# Reshaping a minibinder against a Rothia flavodoxin-like protein

The target is a flavodoxin-like domain-containing protein from Rothia.

Target sequence: MSSQVLVLFASQYGFTENYARWIAEDLLSLRPEVEVQLSPIAQATAAQVQAADAVVAGASDYGGFLTGAGELKKLAPQLKSKPRFFFSVSFSGLAGAPAEKLDGIVSKNFGNDLVEGARLYHFRGGLDHTRLSLKHKTTMMGIRAAIAALPNKNEANRQMLESFEKKTVDYSDRSAIAPLVEDVLAALGS

Starting binder: VRKLLRNVFSRFLPGMSDEETEELARVTEEKMTDEQLIAFLSAIPKTPEEEELLREFKAEVRRRQ

Every structure and outcome here is a computed prediction, and none comes from an experiment.

## The binder's second helix and neighbouring loops

The first step, L24F with K46H, raises a flag for a large predicted loss of affinity. Binder Leu24 rests against target Ala146 and Leu150, while binder Lys46 only grazes target Phe65. The variant cannot be placed reliably on the target, so there are no new contacts to explain the loss, and both changes are dropped.

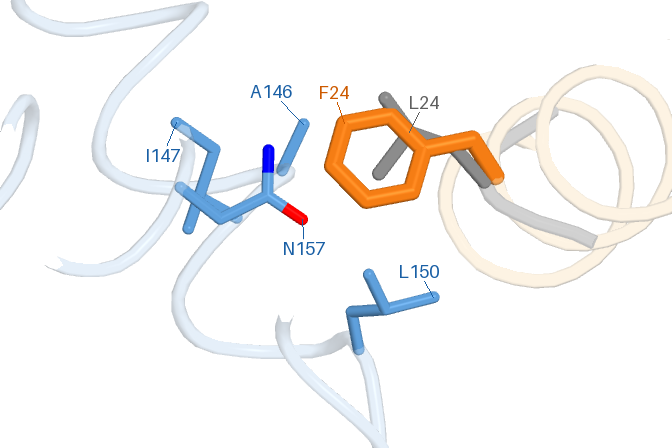
L24F near target Ala146, Ile147, Leu150 and Asn157, with the old side chain gray, the new one orange and target residues blue. In every panel, a dashed line is a polar contact in that particular model; the description keeps to bonds found in a majority of the models.

E20N seems, in the prediction, to hurt binding. Binder Glu20 hydrogen-bonds to target Asn154, whereas the shorter, neutral asparagine merely brushes target Leu150. Losing that bond is the likely cost, and the glutamate stays.

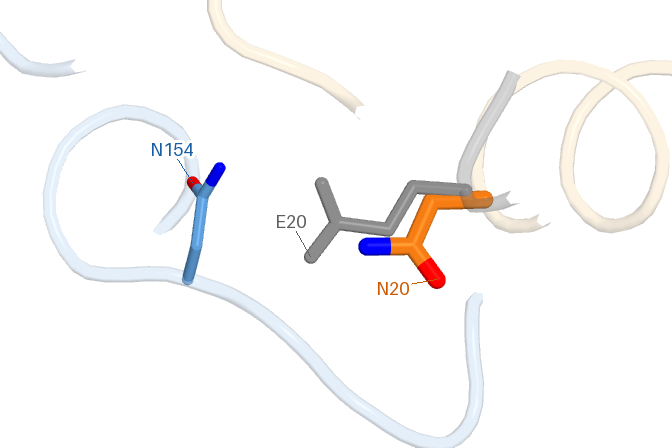
E20N beside target Asn154.

If you make E20Q and I44P together, predicted binding goes down. Glutamine has the length of glutamate, yet it too loses the bond to target Asn154. Proline gives up most of binder Ile44's packing against target Thr139, and the backbone of binder Ala43 loses its hydrogen bond to that threonine. Either change could be responsible, and neither is kept.

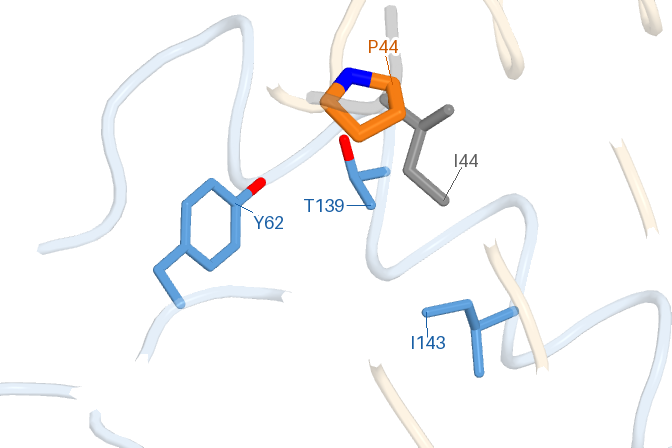
I44P with target Tyr62, Thr139 and Ile143.

## Around target Thr139, Ile143 and Ile147

For L13Y with L24I, the flag is a steep fall in predicted affinity. Binder Leu13 touches target Ile147, and tyrosine adds target Ser92 and Ile143. Binder Ile24 keeps the leucine's partners and adds target Ile147. Elsewhere, though, binder Phe9 leaves target Ile143 and binder Glu20 loses its hydrogen bond, so the new packing may come at the expense of the old. The starting design stands.

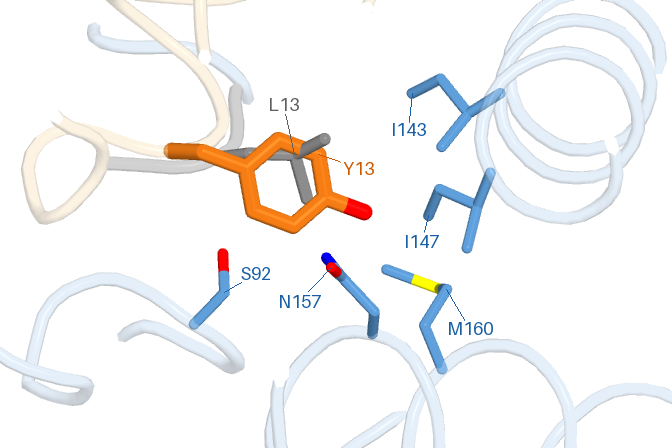
L13Y among target Ser92, Ile143, Ile147, Asn157 and Met160.

F12Y appears to weaken modelled binding and is set aside. Binder Phe12, on the first helix, lies between the target's loop residues Tyr62 and Gly63 and its helical Thr139, Met140 and Ile143. Tyrosine loses the Met140 contact and a backbone hydrogen bond to target Ser92, while binder Pro45 comes off Tyr62. The added hydroxyl probably suits this largely nonpolar site poorly.

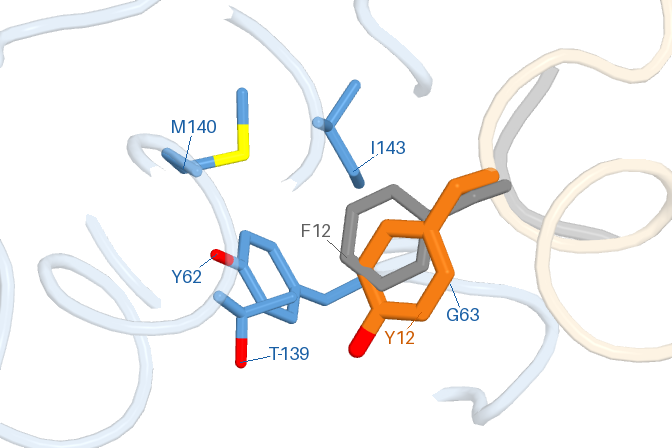
F12Y among target Tyr62, Gly63, Thr139, Met140 and Ile143.

Make I44A, and predicted binding goes up. In the loop after the binder's third helix, Ile44 leans on target Thr139, whereas alanine hydrogen-bonds to it through the backbone. Binder Phe40 now reaches Thr139 too, and binder Arg11 packs against target Gly63, although both contacts also appear in losing variants. The smaller side chain may let the backbone settle closer. This becomes the best design so far.

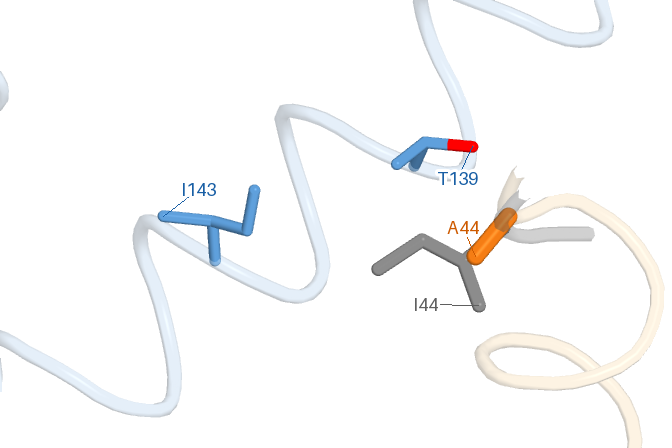
I44A beside target Thr139 and Ile143.

L13F comes up as a predicted affinity gain. Where binder Leu13 meets only target Ile147, phenylalanine also reaches target Ile143, Ala156, Asn157 and Met160. Binder Leu24 picks up Ile147 as well, though binder Ser10 loses its hydrogen bond to target Lys101. A broad ring with no hydroxyl to satisfy seems to fill this mostly hydrophobic patch well, and L13F is carried forward with I44A.

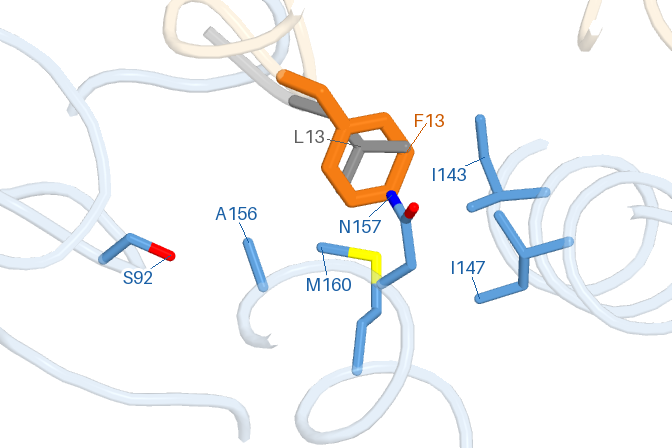
L13F among target Ser92, Ile143, Ile147, Ala156, Asn157 and Met160.

F12E with E20R looks harmful to predicted binding. Binder Glu12 keeps target Ile143 and gains target Met160 and a backbone bond to target Ser92, but gives up the ring's contacts with target Tyr62, Gly63 and Thr139. Binder Glu20 by now only skims target Asn154, and arginine bonds instead to the backbone of target Asn152. Burying a carboxylate is a plausible cost, though the pair cannot be separated. Both are discarded.

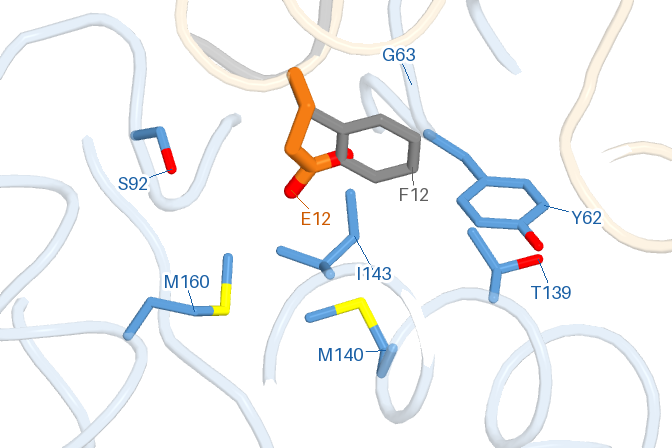
F12E among target Tyr62, Gly63, Ser92, Thr139, Met140, Ile143 and Met160.

## The binder's loops and the helices flanking them

With P14L and P45L, predicted binding drops sharply. Binder Pro14 sits against target Ala97 and Ile105, and leucine adds packing with target Lys101 and Leu102. Binder Leu45, however, loses the proline's hold on target Tyr62 and Phe65. The backbone bond from binder Ala44 also goes, and binder Phe13 slips off target Ala156 and Asn157. One or both prolines may hold their loops in shape, and both stay.

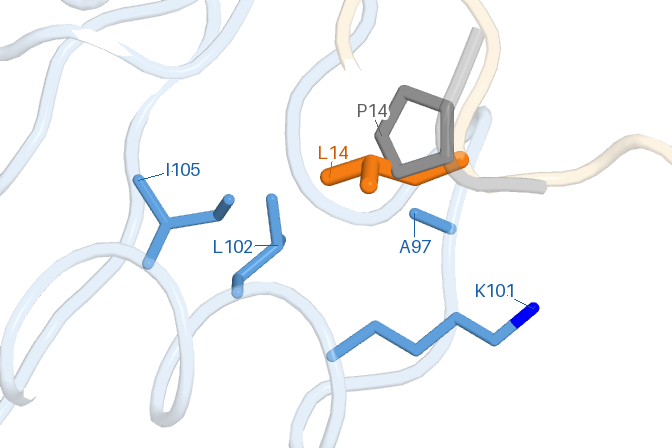
P14L with target Ala97, Lys101, Leu102 and Ile105.

F9Y with E23L is flagged for a large loss of computed affinity. Binder Phe9 normally lies against target Ile143 and Ala146, and binder Glu23 against target Leu150. The variant has no trustworthy bound arrangement, so the cause remains open, and neither change is retained.

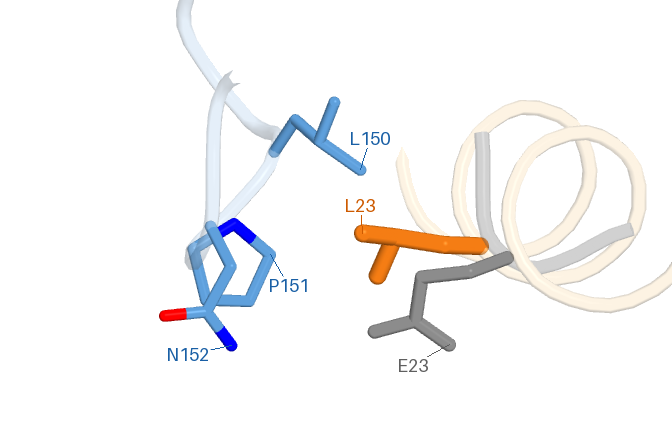
E23L, with the variant laid onto the earlier design's pose, near target Leu150, Pro151 and Asn152.

M16Q with A39K seems to help predicted binding. Binder Met16 has only glancing contacts, while glutamine's amide hydrogen-bonds to target Asn154. On the binder's third helix, Ala39 scarcely reaches target Thr138, and the longer lysine lies against it. Either could contribute, despite binder Phe13 losing target Asn157, and both join the best design so far.

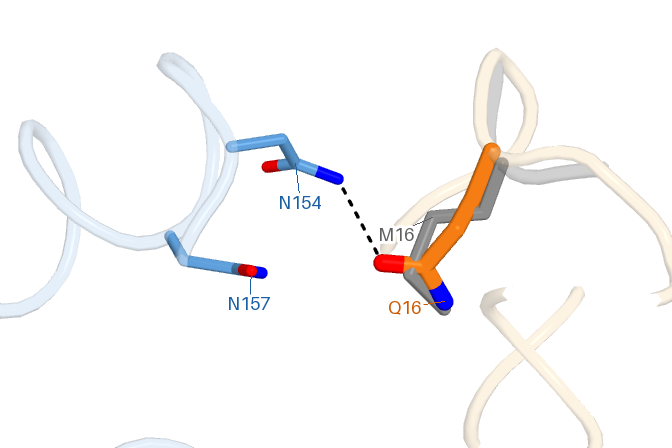
M16Q beside target Asn154 and Asn157.

If you make F13K, modelled binding falls a long way. Lysine hydrogen-bonds to target Asn157 but abandons the ring's packing with target Ile143, Ile147, Ala156 and Met160. The binder's loop also loses its bonds from Gly15 to target Gly96 and from Gln16 to target Asn154. A polar contact apparently cannot replace this hydrophobic burial, so phenylalanine stays.

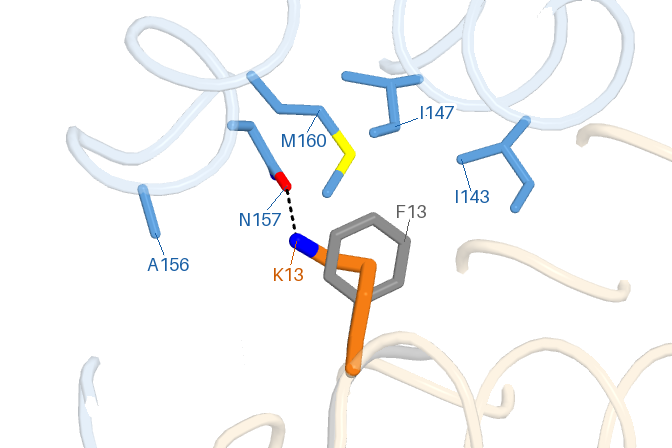
F13K among target Ile143, Ile147, Ala156, Asn157 and Met160.

## The target's Gly63 and Asn154 loops and the binder's fourth helix

R11L with F12Y registers as a predicted affinity loss. Binder Arg11 hydrogen-bonds to the backbone of target Gly63 and lies along target Gly63, Gly64 and Phe65. Leucine gains target Ile105 but loses that bond and Phe65. Binder Tyr12 trades target Tyr62 for target Met140 and a backbone bond to target Ser92. F12Y is already unfavorable alone in the starting design, so leucine's share is unclear. Neither is kept.

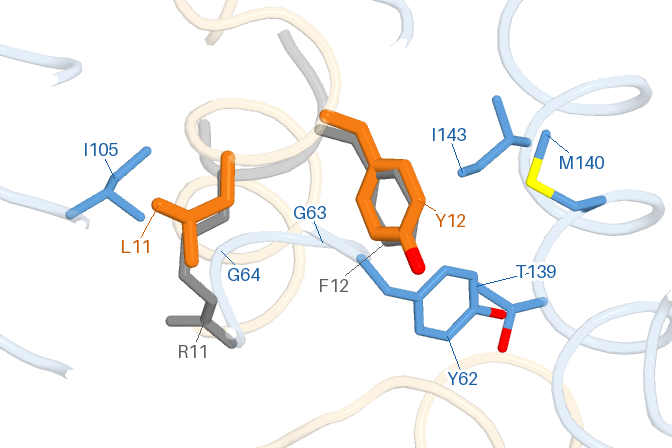
F12Y and R11L with target Tyr62, Gly63, Gly64, Ile105, Thr139, Met140 and Ile143.

Q16F with S42F appears to damage predicted binding badly. Binder Phe16 packs against target Asn157 and makes a backbone bond to target Lys101, but the bond to target Asn154 goes, as does that between binder Gly15 and target Gly96. Binder position 42 hardly meets target Lys135 with either side chain. A disturbed loop or an exposed ring could be responsible, and the pair is dropped.

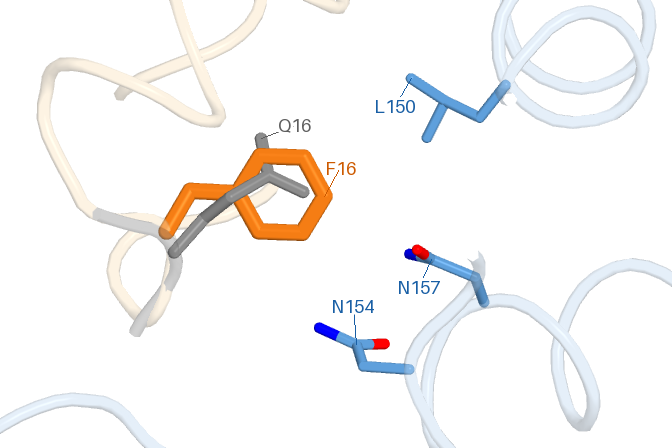
Q16F near target Leu150, Asn154 and Asn157.

Put in R11I alone, and expected binding goes far down. Isoleucine still touches target Gly63 but loses the hydrogen bond to its backbone and the packing with target Gly64 and Phe65. This glycine-rich loop seems to want a long side chain ending in hydrogen-bond donors, and arginine remains.

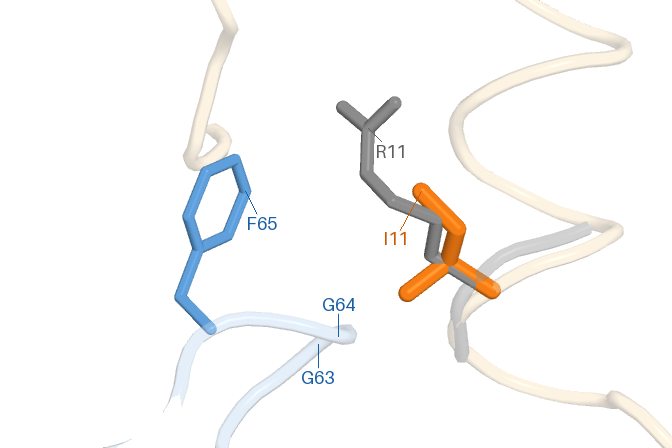
R11I with target Gly63, Gly64 and Phe65.

R62K reads as roughly neutral for predicted affinity. Neither arginine nor lysine at this position on the binder's fourth helix makes lasting contact with the target, and the charge is conserved. The best design so far is unchanged.

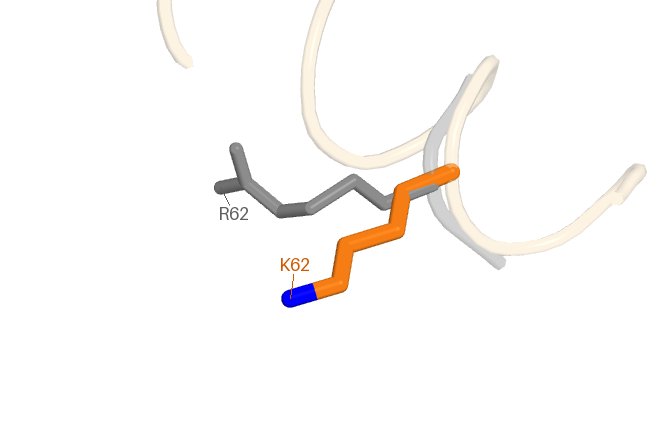
R62K, with no target residue close enough to draw.

Q16L seems to hurt computed binding and is not adopted. Leucine cannot make glutamine's hydrogen bond to target Asn154 and finds no stable partner. As in the Q16F variant, binder Gly15 loses target Gly96 and binder Phe13 loses target Ala156, suggesting that the amide helps seat the whole loop.

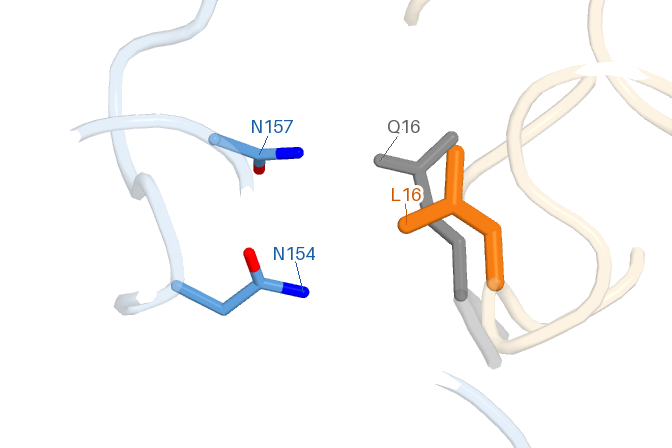
Q16L beside target Asn154 and Asn157.

If you make V61A, predicted binding stays about where it is. This position on the binder's fourth helix has no persistent target contact before or after, which probably explains the indifference. Valine is retained.

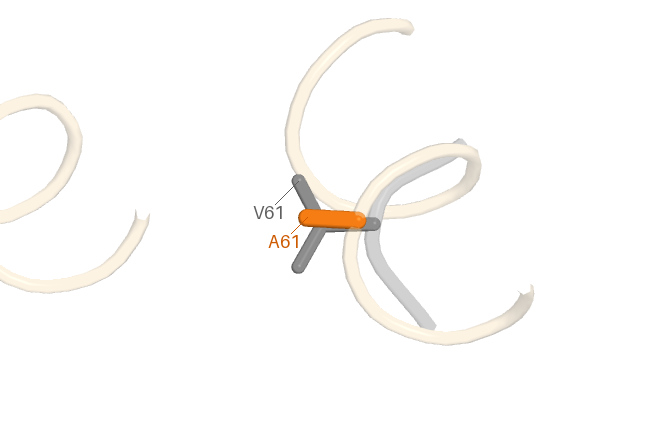
V61A, with no target residue within drawing range.

## The interface as a whole

The best design overall carries L13F, M16Q, A39K and I44A. It is predicted to bind far better than the start, with a confidently modelled interface.

Final binder: VRKLLRNVFSRFFPGQSDEETEELARVTEEKMTDEQLIKFLSAAPKTPEEEELLREFKAEVRRRQ

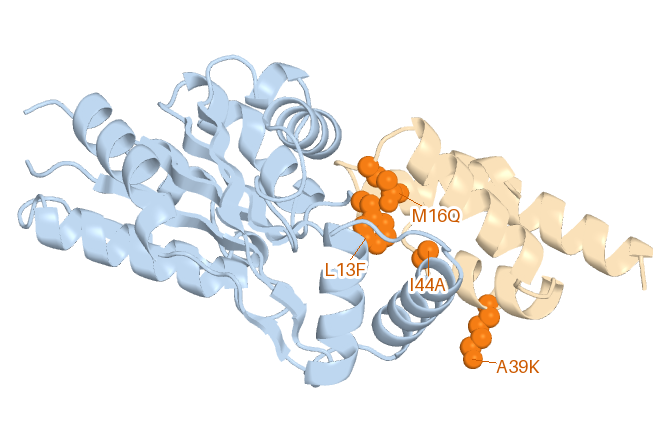
The whole final complex, with the target pale blue, the binder pale orange and side chains that differ from the start as orange spheres.

The predictions favor a hydrophobic face over the target's surface from Thr139 to Leu150. The binder supplies it with phenylalanines at 9, 12, 13 and 40, supported by Leu24, Val27, Thr28 and Met32. The evidence is clearest at binder positions 12 and 13, where every variant with a tyrosine or a charged residue fares worse.

Around that core, they favor specific hydrogen bonds: binder Arg11 to the backbone of target Gly63, binder Gln16 to target Asn154, and the backbone of a small residue at binder position 44 to target Thr139. Binder Lys39 adds packing against target Thr138, though its benefit is never isolated.

The predictions argue against nonpolar replacements for binder Arg11 and Gln16, and against replacing binder Pro14 and Pro45 together, while modest changes at binder positions 61 and 62 matter little. Above all, they favor added packing that leaves the binder's loops seated on the target.